Researcher: The target is an HTH arsR-type domain-containing protein from Rhodospirillales: MTEEGTRALSRRTIPRPDAADAELARLARALAHPARVRVLRLLARRDGCIGCDIVADLALAQSTVSEHLRILKAAGLIEGEVDGPRVCYRLRREGLARLKALAAAL

The starting binder is an antibody Fv, numbered sequentially along each chain: VH: QVQLVQSGAEVKKPGASVKVSCKASGYTFTSLAMNWVRQAPGQGLEWMGWISLSDGDTNYAQKVQGRVTMTADTSTSTAYMDLRSLRSDDTAVYYCARRDWSKSYSYYGALDVWGQGTTVTVSS VL: DIVMTQTPLSLSVTPGQPASISCKSSQSLVFEFGIIDLYWYLQKPGQPPQLLIYEASKRASGVPDRFSGSGSGTDFTLKISRVEAEDVGIYYCMQHLERSRTFGQGTKVEIK

Modelled complex:
Amino acid sequence: MTEEGTRALSRRTIPRPDAADAELARLARALAHPARVRVLRLLARRDGCIGCDIVADLALAQSTVSEHLRILKAAGLIEGEVDGPRVCYRLRREGLARLKALAAAL
Amino acid sequence: QVQLVQSGAEVKKPGASVKVSCKASGYTFTSLAMNWVRQAPGQGLEWMGWISLSDGDTNYAQKVQGRVTMTADTSTSTAYMDLRSLRSDDTAVYYCARRDWSKSYSYYGALDVWGQGTTVTVSS
Amino acid sequence: DIVMTQTPLSLSVTPGQPASISCKSSQSLVFEFGIIDLYWYLQKPGQPPQLLIYEASKRASGVPDRFSGSGSGTDFTLKISRVEAEDVGIYYCMQHLERSRTFGQGTKVEIK
């Protein structure tokens, strides 16, 4: 629940740098699947890290949960942790805040 | 074999601070969150907040926001709760509690491993 | 904050008789995928709380089947079909919907 991430200034339609456009495109592409939106919601609602097998067991309609997790992680929307044979994930709130800020500036 | 062992009882004066420790044993200190819950004499349970042990993220109950700091030392598998500007109504037993690993998503919301409690008495 | 209200606050029960405890939340505890973020704890005298029920109705490991939970939305019930001496203590409901937790006030169960 970080309220502070990237805060939009009081500028209106200011030309954005090519880097900001590319960043928004990468983040948006990571969300271009309903299963990944649902994964983000699951991770947002718990304290601490959620095991990948637990995420897979909840109602995801499609079979490739590990690929969805990889895409979200590569985009910086989640982060993972390996502890021996276990892997768990949590929402990276800075990444989500960044996506919201970039989308709001459109 | 999972245990949470807390530091001993404390007696403090109003305006002082107290730091309670909670050492985990019997499992690898991981990315699990540690929660703190207190109970004033004759009263119910009051959640105070949690700390994520891997990245230090915290979420505090509004009633203690601004007076509490939760920290962790992963090298010693120990979580800490520091409560400042103590008042007499902070007299309570303070518990650390966490969830176990490898249960269902709904189970991850539960607190099923608890420390023994630390009595903190705040009196003039 | 989600407010959790328990009734009654105290019960005195003859051994072998049933007990029923109500817990009401100030908002729905149903999360996505039908998950219910409602939990029950028992605190026996002189002990830390112990988990009895998670997801409103599922018994934690080692909890006898005389304990049952039910409910959805905002109204939840814990039942003990036959109260035994070891069931004495204070029962709490707890919610964990939005990364925070709140407990009900507690229901003290005593044996007559």
């Amino acid at each position: 629940m970080t309220e502070e991430g990237t805060r939009a200034l009081s500028r209106r339609t200011i030309p954005r740098p090519d880097a900001a456009d590319a960043e928004l495109a990468r983040l948006a592409r990571a969300l271009a699947h309903p299963a990944r939106v649902r994964v983000l919601r699951l991770l947002a609602r718990r304290d601490g890290c959620i095991g990948c097998d637990i995420v897979a067991d909840l109602a995801l309609a499609q079979s490739t949960v590990s690929e969805h997790l990889r895409i979200l992680k590569a985009a910086g929307l989640i982060e993972g942790e390996v502890d021996g044979p276990r892997v768990c994930y949590r929402l990276r709130r800075e990444g989500l805040a960044r996506l919201k800020a970039l989308a709001a500036a459109l | 074999q999972v245990q949470l062992v807390q530091s001993g009882a404390e007696v403090k004066k109003p305006g002082a601070s107290v730091k309670v420790s909670c050492k985990a044993s019997g499992y690898t200190f991981t990315s699990l969150a540690m929660n703190w819950v207190r109970q004033a004499p004759g009263q119910g349970l009051e959640w105070m907040g949690w700390i994520s042990l891997s990245d230090g993220d915290t979420n505090y109950a509004q009633k203690v926001q601004g007076r509490v700091t939760m920290t962790a030392d992963t090298s010693t598998s120990t979580a800490y709760m520091d409560l400042r500007s103590l008042r007499s109504d902070d007299t309570a037993v303070y518990y650390c509690a966490r969830r176990d690993w490898s249960k269902s998503y709904s189970y991850y919301g539960a607190l099923d491993v608890w420390g023994q409690g630390t009595t903190v008495t705040v009196s003039s | 904050d989600i407010v959790m209200t328990q009734t009654p606050l105290s019960l005195s029960v003859t051994p072998g008789q049933p007990a029923s405890i109500s817990c009401k939340s100030s908002q729905s505890l149903v999360f996505e995928f039908g998950i219910i973020d409602l939990y029950w704890y028992l605190q026996k005298p002189g002990q830390p709380p112990q988990l009895l029920i998670y997801e409103a109705s599922k018994r934690a490991s080692g909890v006898p089947d005389r304990f049952s939970g039910s409910g959805s939305g905002t109204d939840f019930t814990l039942k003990i079909s036959r109260v035994e001496a070891e069931d004495v203590g204070i029962y709490y409901c707890m919610q964990h919907l939005e990364r925070s937790r709140t407990f009900g006030q507690g229901t003290k169960v005593e044996i007559k």

What does the site look like?

Modeller: It centres on a target loop running from R46 to G51. Helices beside it supply R38, R41, L42, R45, I54, L58 and R93, while strands supply E81, D83, C88 and R90. Below, residues marked VH or VL are the binder's, and unmarked ones are the target's. Every structure, and every verdict on whether binding goes up, goes down or holds, is computed rather than measured.

Researcher: With the starting design as the current lead, what does the replacement VL R99->Q do?

Modeller: Predicted affinity falls. In CDR-L3, VL R99 lies against R45 and R93, close enough to R93 for their positive charges to repel. Glutamine removes that charge, yet the variant has no reliable pose, and the contacts do not explain why.

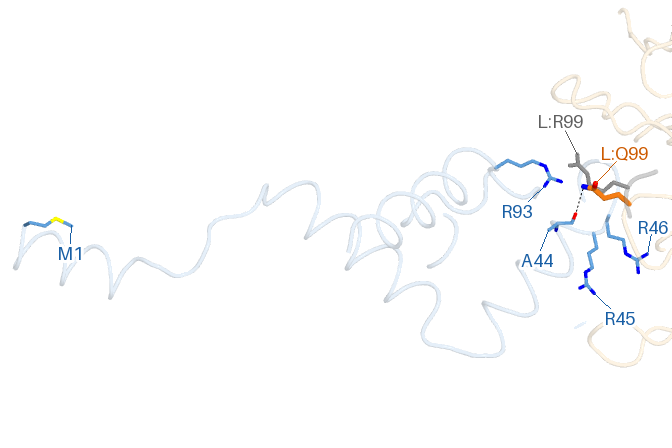
VL R99->Q near R45, R46 and R93, with the old side chain gray, the new one orange and target residues blue. Here and below, any dashes link polar atoms that lie close in one sampled model; the text follows the consensus of the predictions, so the two can differ.

Researcher: The next step combines VH R99->S, VH G109->T and VL D37->Y.

Modeller: Predicted affinity falls sharply. In the current lead, VH R99 of CDR-H3 hydrogen-bonds to the backbone of D47 and C49, VH G109 grazes R46, and VL D37 of CDR-L1 forms a salt bridge with R46. The variant cannot be placed confidently. Serine is probably too short to reach, and tyrosine lacks the charge, but the blame cannot be divided.

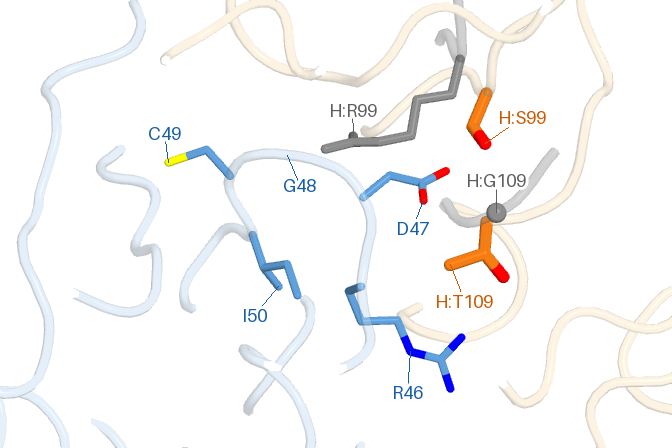
VH R99->S and VH G109->T beside target residues R46 to I50.

Researcher: What about VH R99->Q with VL H96->N?

Modeller: There is a large fall in predicted affinity. VL H96, in CDR-L3, rests on R46, bonds to it through its own backbone and also hydrogen-bonds to D47. No dependable pose emerges. Both replacements are shorter, so both may loosen the hold on the target loop.

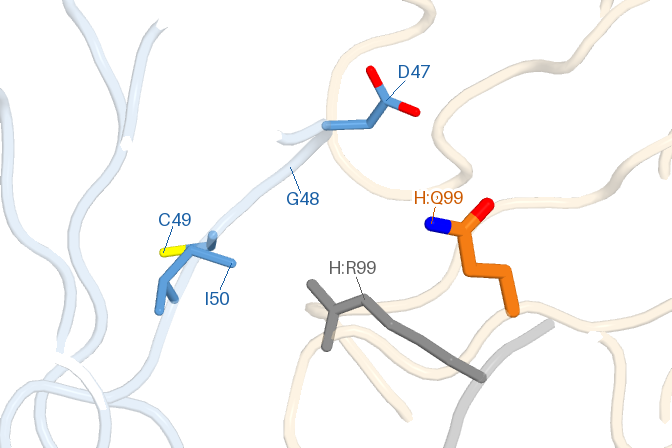
VH R99->Q beside D47, G48, C49 and I50.

Researcher: And VL I35->R alone?

Modeller: It lowers predicted affinity. VL I35 in CDR-L1 only brushes R46 and L58. The new pose is uncertain, but a positive charge next to R46 is plausibly unwelcome.

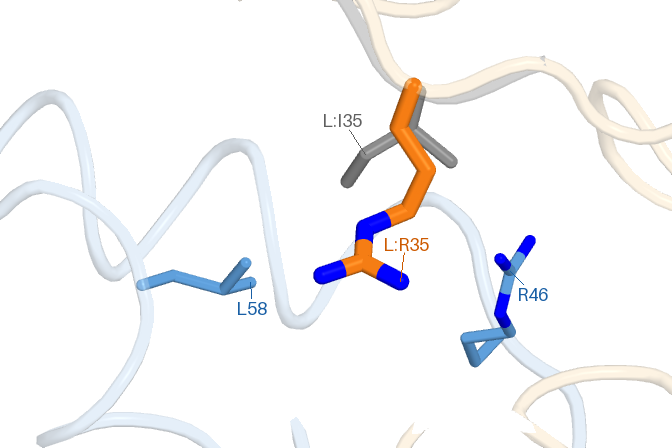
VL I35->R near R46 and L58, with the variant overlaid on the earlier design's pose.

Researcher: How does VL F31->W fare?

Modeller: Predicted affinity goes down. VL F31, also in CDR-L1, sits against L42 and R45 on a helix. The larger ring may not fit there, though no trustworthy pose is available to confirm it.

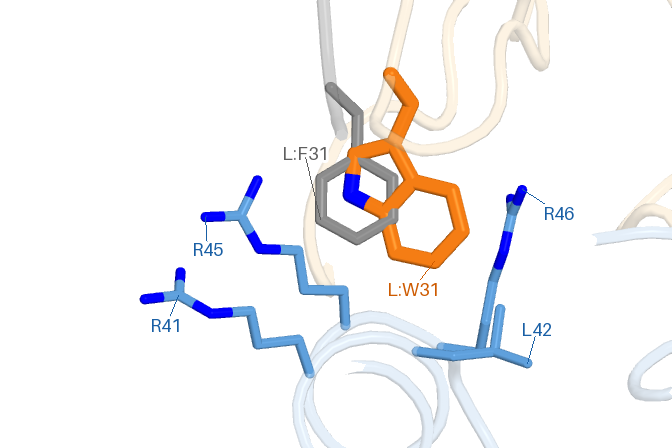
VL F31->W among R41, L42, R45 and R46.

Researcher: Now take VH S31->R, VL D37->I and VL L97->I.

Modeller: Together they reduce predicted affinity, leaving the pose unresolved. VH S31 in CDR-H1 lightly touches G48, C49, E81 and C88, and VL L97 skims R45. Isoleucine at VL 37 cannot keep the salt bridge to R46, which is one possible cause, and crowding by the new arginine is another.

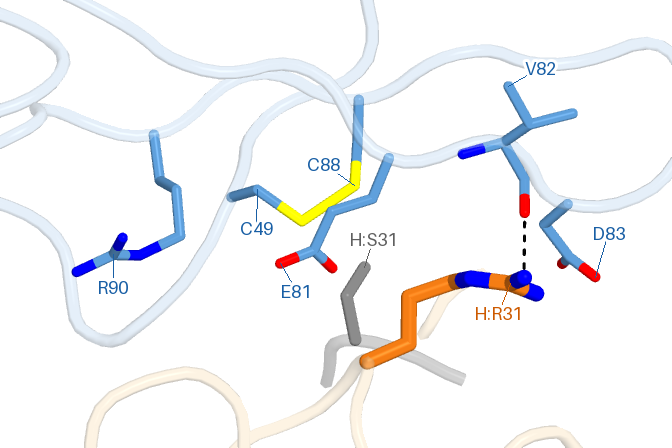
VH S31->R near C49, E81, D83 and C88.

Researcher: What happens with VH Y108->V and VL R99->D?

Modeller: Predicted affinity is essentially unchanged. VH Y108 in CDR-H3 covers R46, I50 and I54, whereas valine just grazes R45 and I54. R46 gains salt bridges to VL D99 and VH D57, but loses its bridge to VL D37 and its bond to the VL H96 backbone. D47 trades a bond to VH N35 for one to the VH A33 backbone. Gains and losses seem to cancel, and the starting design remains the current lead.

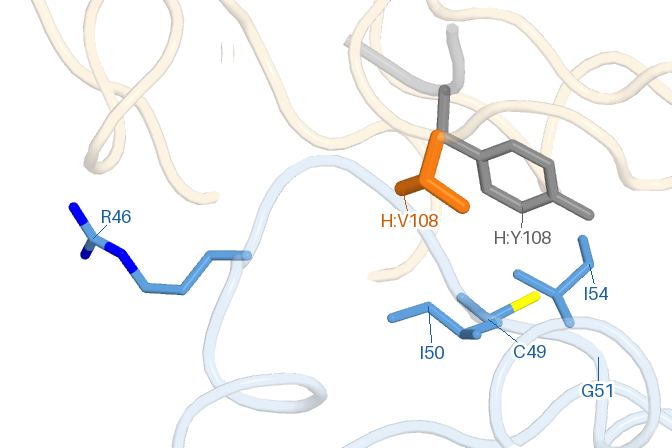
VH Y108->V near R46, I50 and I54.

Researcher: Next come VH F29->L, VH D57->E and VH Y108->D.

Modeller: Predicted affinity rises, and this becomes the current lead. Neither VH F29 in CDR-H1 nor VH D57 in CDR-H2 has a steady target contact beforehand. Now VH L29 nestles against E81, D83 and C88, and the longer VH E57 forms salt bridges with R90 and R93. VH D108 gives up I54 but stays against R46 and I50, adding a salt bridge to R46. VH Y27 and VH T30 also bond to the strand, while VH R99 loses its bond to D47. Acids suit these arginines, but no single replacement can take the credit.

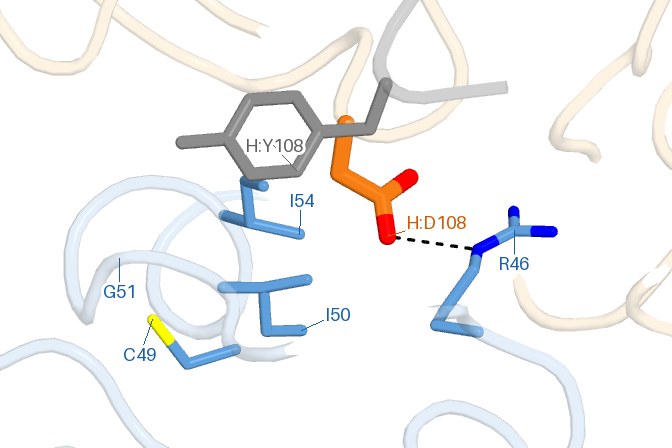
VH Y108->D near R46, C49, I50 and I54.

Researcher: Suppose VH D108->Y restores the tyrosine, along with VL H96->N.

Modeller: That brings predicted affinity down. Tyrosine regains I54 but gives up the salt bridge to R46. VL N96 keeps the backbone bond to R46, without histidine's packing or its bond to D47. Farther off, VH S31 takes over from VH Y27 at D83, and VH L29 leaves E81. Either replacement could be responsible.

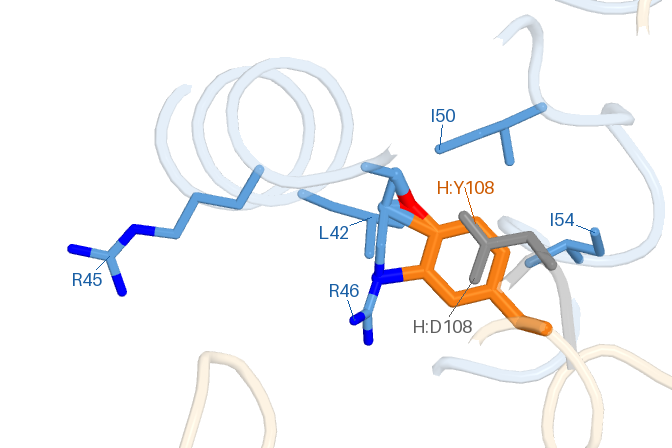
VH D108->Y near R46, I50 and I54.

Researcher: What do VH L29->S and VH S106->Y do?

Modeller: Predicted affinity falls steeply, with no convincing pose. Serine offers little of the surface that VH L29 lays against E81, D83 and C88. VH S106 in CDR-H3 hardly meets I54, and tyrosine adds bulk there. This step alone cannot separate the two effects.

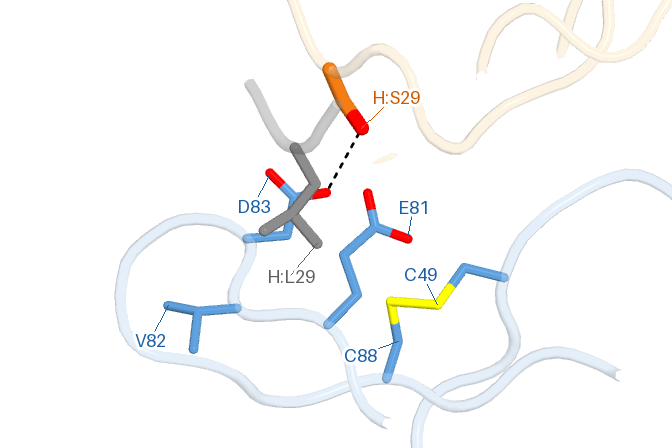
VH L29->S beside E81, D83 and C88.

Researcher: And VH L29->D, VH S31->N and VH S54->T?

Modeller: The fall in predicted affinity is large. In the current lead, VH S31 hydrogen-bonds to both C49 and E81, and VH S54 in CDR-H2 bonds to R90. The variant's placement is unclear. Aspartate at VH 29 would face the acidic E81 and D83, and the larger replacements for the serines might disturb their bonds.

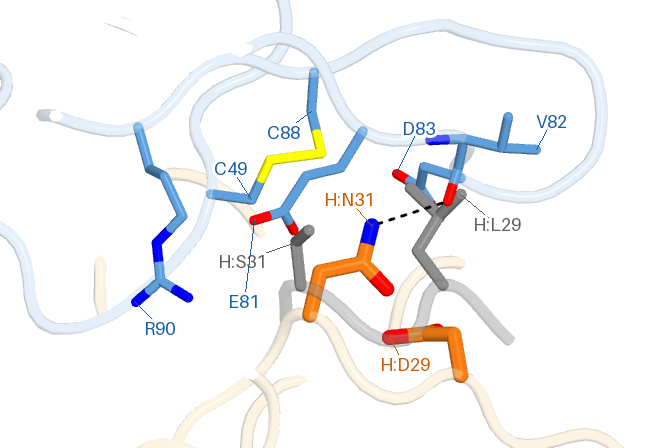
VH S31->N and VH L29->D near C49, E81, D83 and C88.

Researcher: What about VL R101->Y by itself?

Modeller: Predicted affinity drops a long way, and no reliable pose remains. VL R101 in CDR-L3 forms a salt bridge with D47, which tyrosine cannot do. As this is the only replacement, it suggests that D47 needs its positive partner, even on a target so rich in arginine.

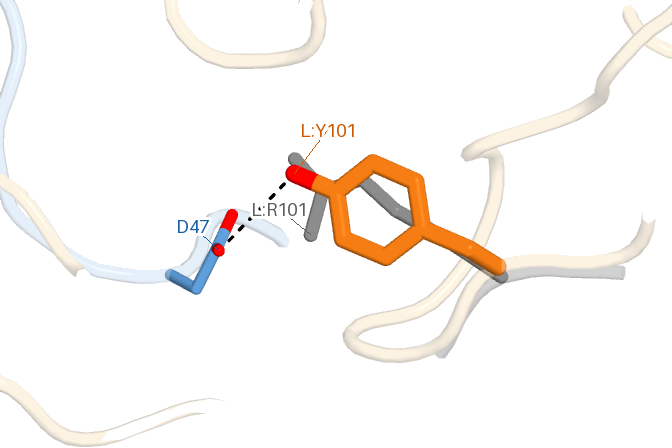
VL R101->Y beside D47.

Researcher: Consider VH S31->Y, VL F33->W and VL D37->E.

Modeller: They cut predicted affinity heavily. VH S31 fits against C49 and E81, VL F33 of CDR-L1 lies on R38, L42 and L58, and VL D37 pairs with R46. All three side chains grow, so crowding is plausible, but the pose is too uncertain to locate it.

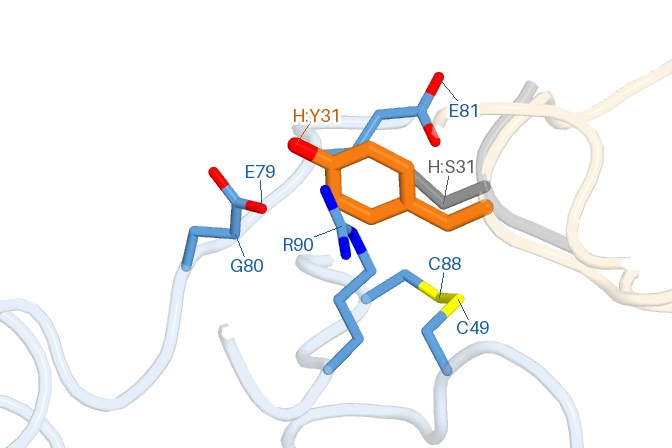
VH S31->Y near C49, E81, C88 and R90.

Researcher: What does VH S52->T do?

Modeller: It raises predicted affinity and gives a new current lead. In CDR-H2, serine hydrogen-bonds to R90, while threonine packs against it instead. VL E98 settles on R45, VL R99 bonds to the R46 backbone, and VH D55 is no longer close to the like-charged E79. The bonds from VH N35 to D47 and from VH R99 to C49 disappear. The extra methyl may suit the nonpolar stretch of R90, though the wider shifts could matter too.

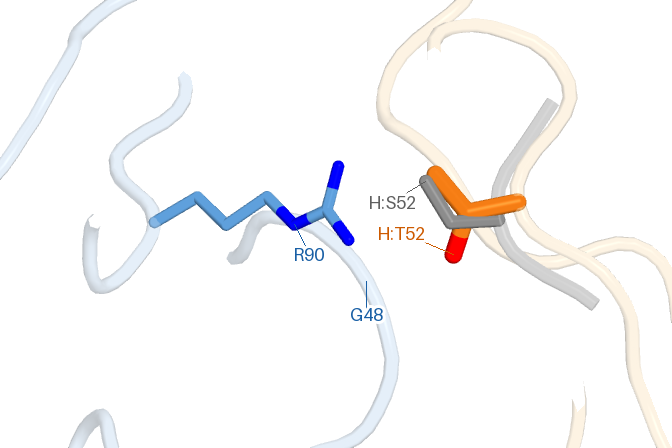
VH S52->T beside G48 and R90.

Researcher: And VH S106->Y on its own?

Modeller: Predicted affinity declines. Serine scarcely touches D53, and tyrosine makes equally slight contact with I54. VH Y107 and VH D108 gain packing on I54 and R46, respectively, but VL R99 loses its bond to the R46 backbone. The contacts offer no clear explanation.

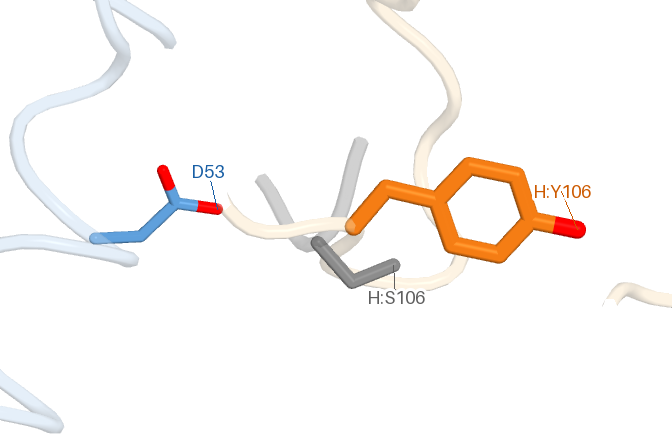
VH S106->Y near D53.

Researcher: What about VH L29->S on its own?

Modeller: Predicted affinity plunges, and the pose is undetermined. Leucine here lies against E81 and C88, so this replacement could account for much of the earlier paired loss. The starting phenylalanine allows a pose without steady target contact, so a hydrophobic side chain may also help shape CDR-H1.

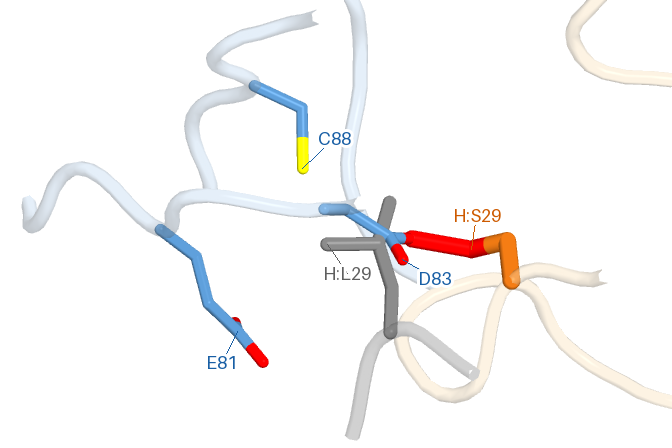
VH L29->S near E81, D83 and C88.

Researcher: How about VH A33->S with VH T52->I?

Modeller: Predicted affinity rises, making this the current lead. VH S33 in CDR-H1 keeps alanine's contact with D47 and adds a hydrogen bond. VH I52 still packs against R90, so a hydroxyl appears unnecessary there. VH R99 recovers its bond to the C49 backbone, while VL E98 loses its packing on R45. Either replacement, or both, may supply the gain.

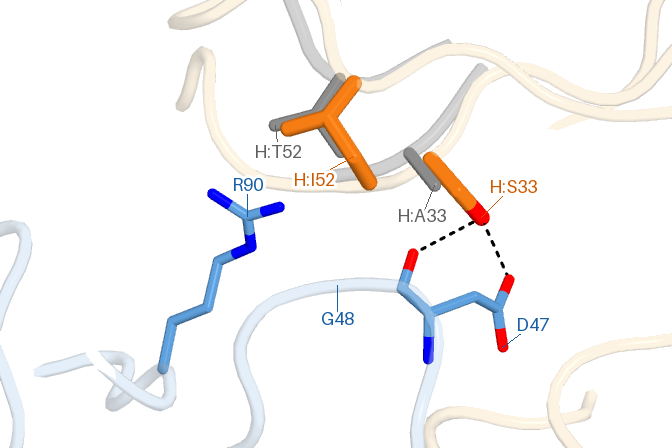
VH T52->I and VH A33->S near D47, G48 and R90.

Researcher: Which design is best overall?

Modeller: That one, which carries VH F29->L, A33->S, S52->I, D57->E and Y108->D with VL unchanged. Its predicted affinity is far above the start, and its modelled interface is moderately confident. The sequence is: VH: QVQLVQSGAEVKKPGASVKVSCKASGYTLTSLSMNWVRQAPGQGLEWMGWIILSDGETNYAQKVQGRVTMTADTSTSTAYMDLRSLRSDDTAVYYCARRDWSKSYSYDGALDVWGQGTTVTVSS VL: DIVMTQTPLSLSVTPGQPASISCKSSQSLVFEFGIIDLYWYLQKPGQPPQLLIYEASKRASGVPDRFSGSGSGTDFTLKISRVEAEDVGIYYCMQHLERSRTFGQGTKVEIK

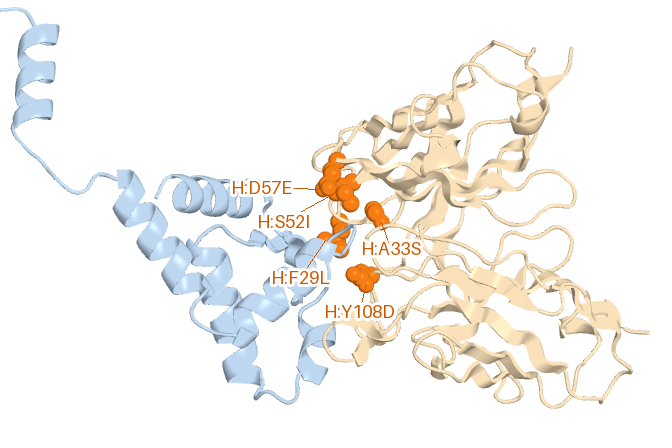
The final complex, with the target pale blue, the binder pale orange and side chains that differ from the start as orange spheres.

Researcher: So what does this target want from a binder?

Modeller: The predictions favor matching both charges on the central loop. R46 takes acids at VL 37 and VH 108, D47 takes arginine at VL 101 and serine at VH 33, and VL H96 bonds to both. VH R99 reaches the loop's backbone. Along the strands, they favor leucine at VH 29, a small serine at VH 31, a branched side chain at VH 52, and acids at VH 55 and 57 facing R90. On the helices, phenylalanines at VL 31 and 33 cover L42, while VL E32 pairs with R41 and R45.

Support is clearest for VH L29, VL R101, VL F31 and branching at VH 52, which single replacements test. Most other preferences rest on combined steps or modelled contacts. The predictions disfavor small polar residues at VH 29, losing the charge at VL 101, glutamine at VL 99, arginine at VL 35, and extra bulk at VL 31 or VH 106.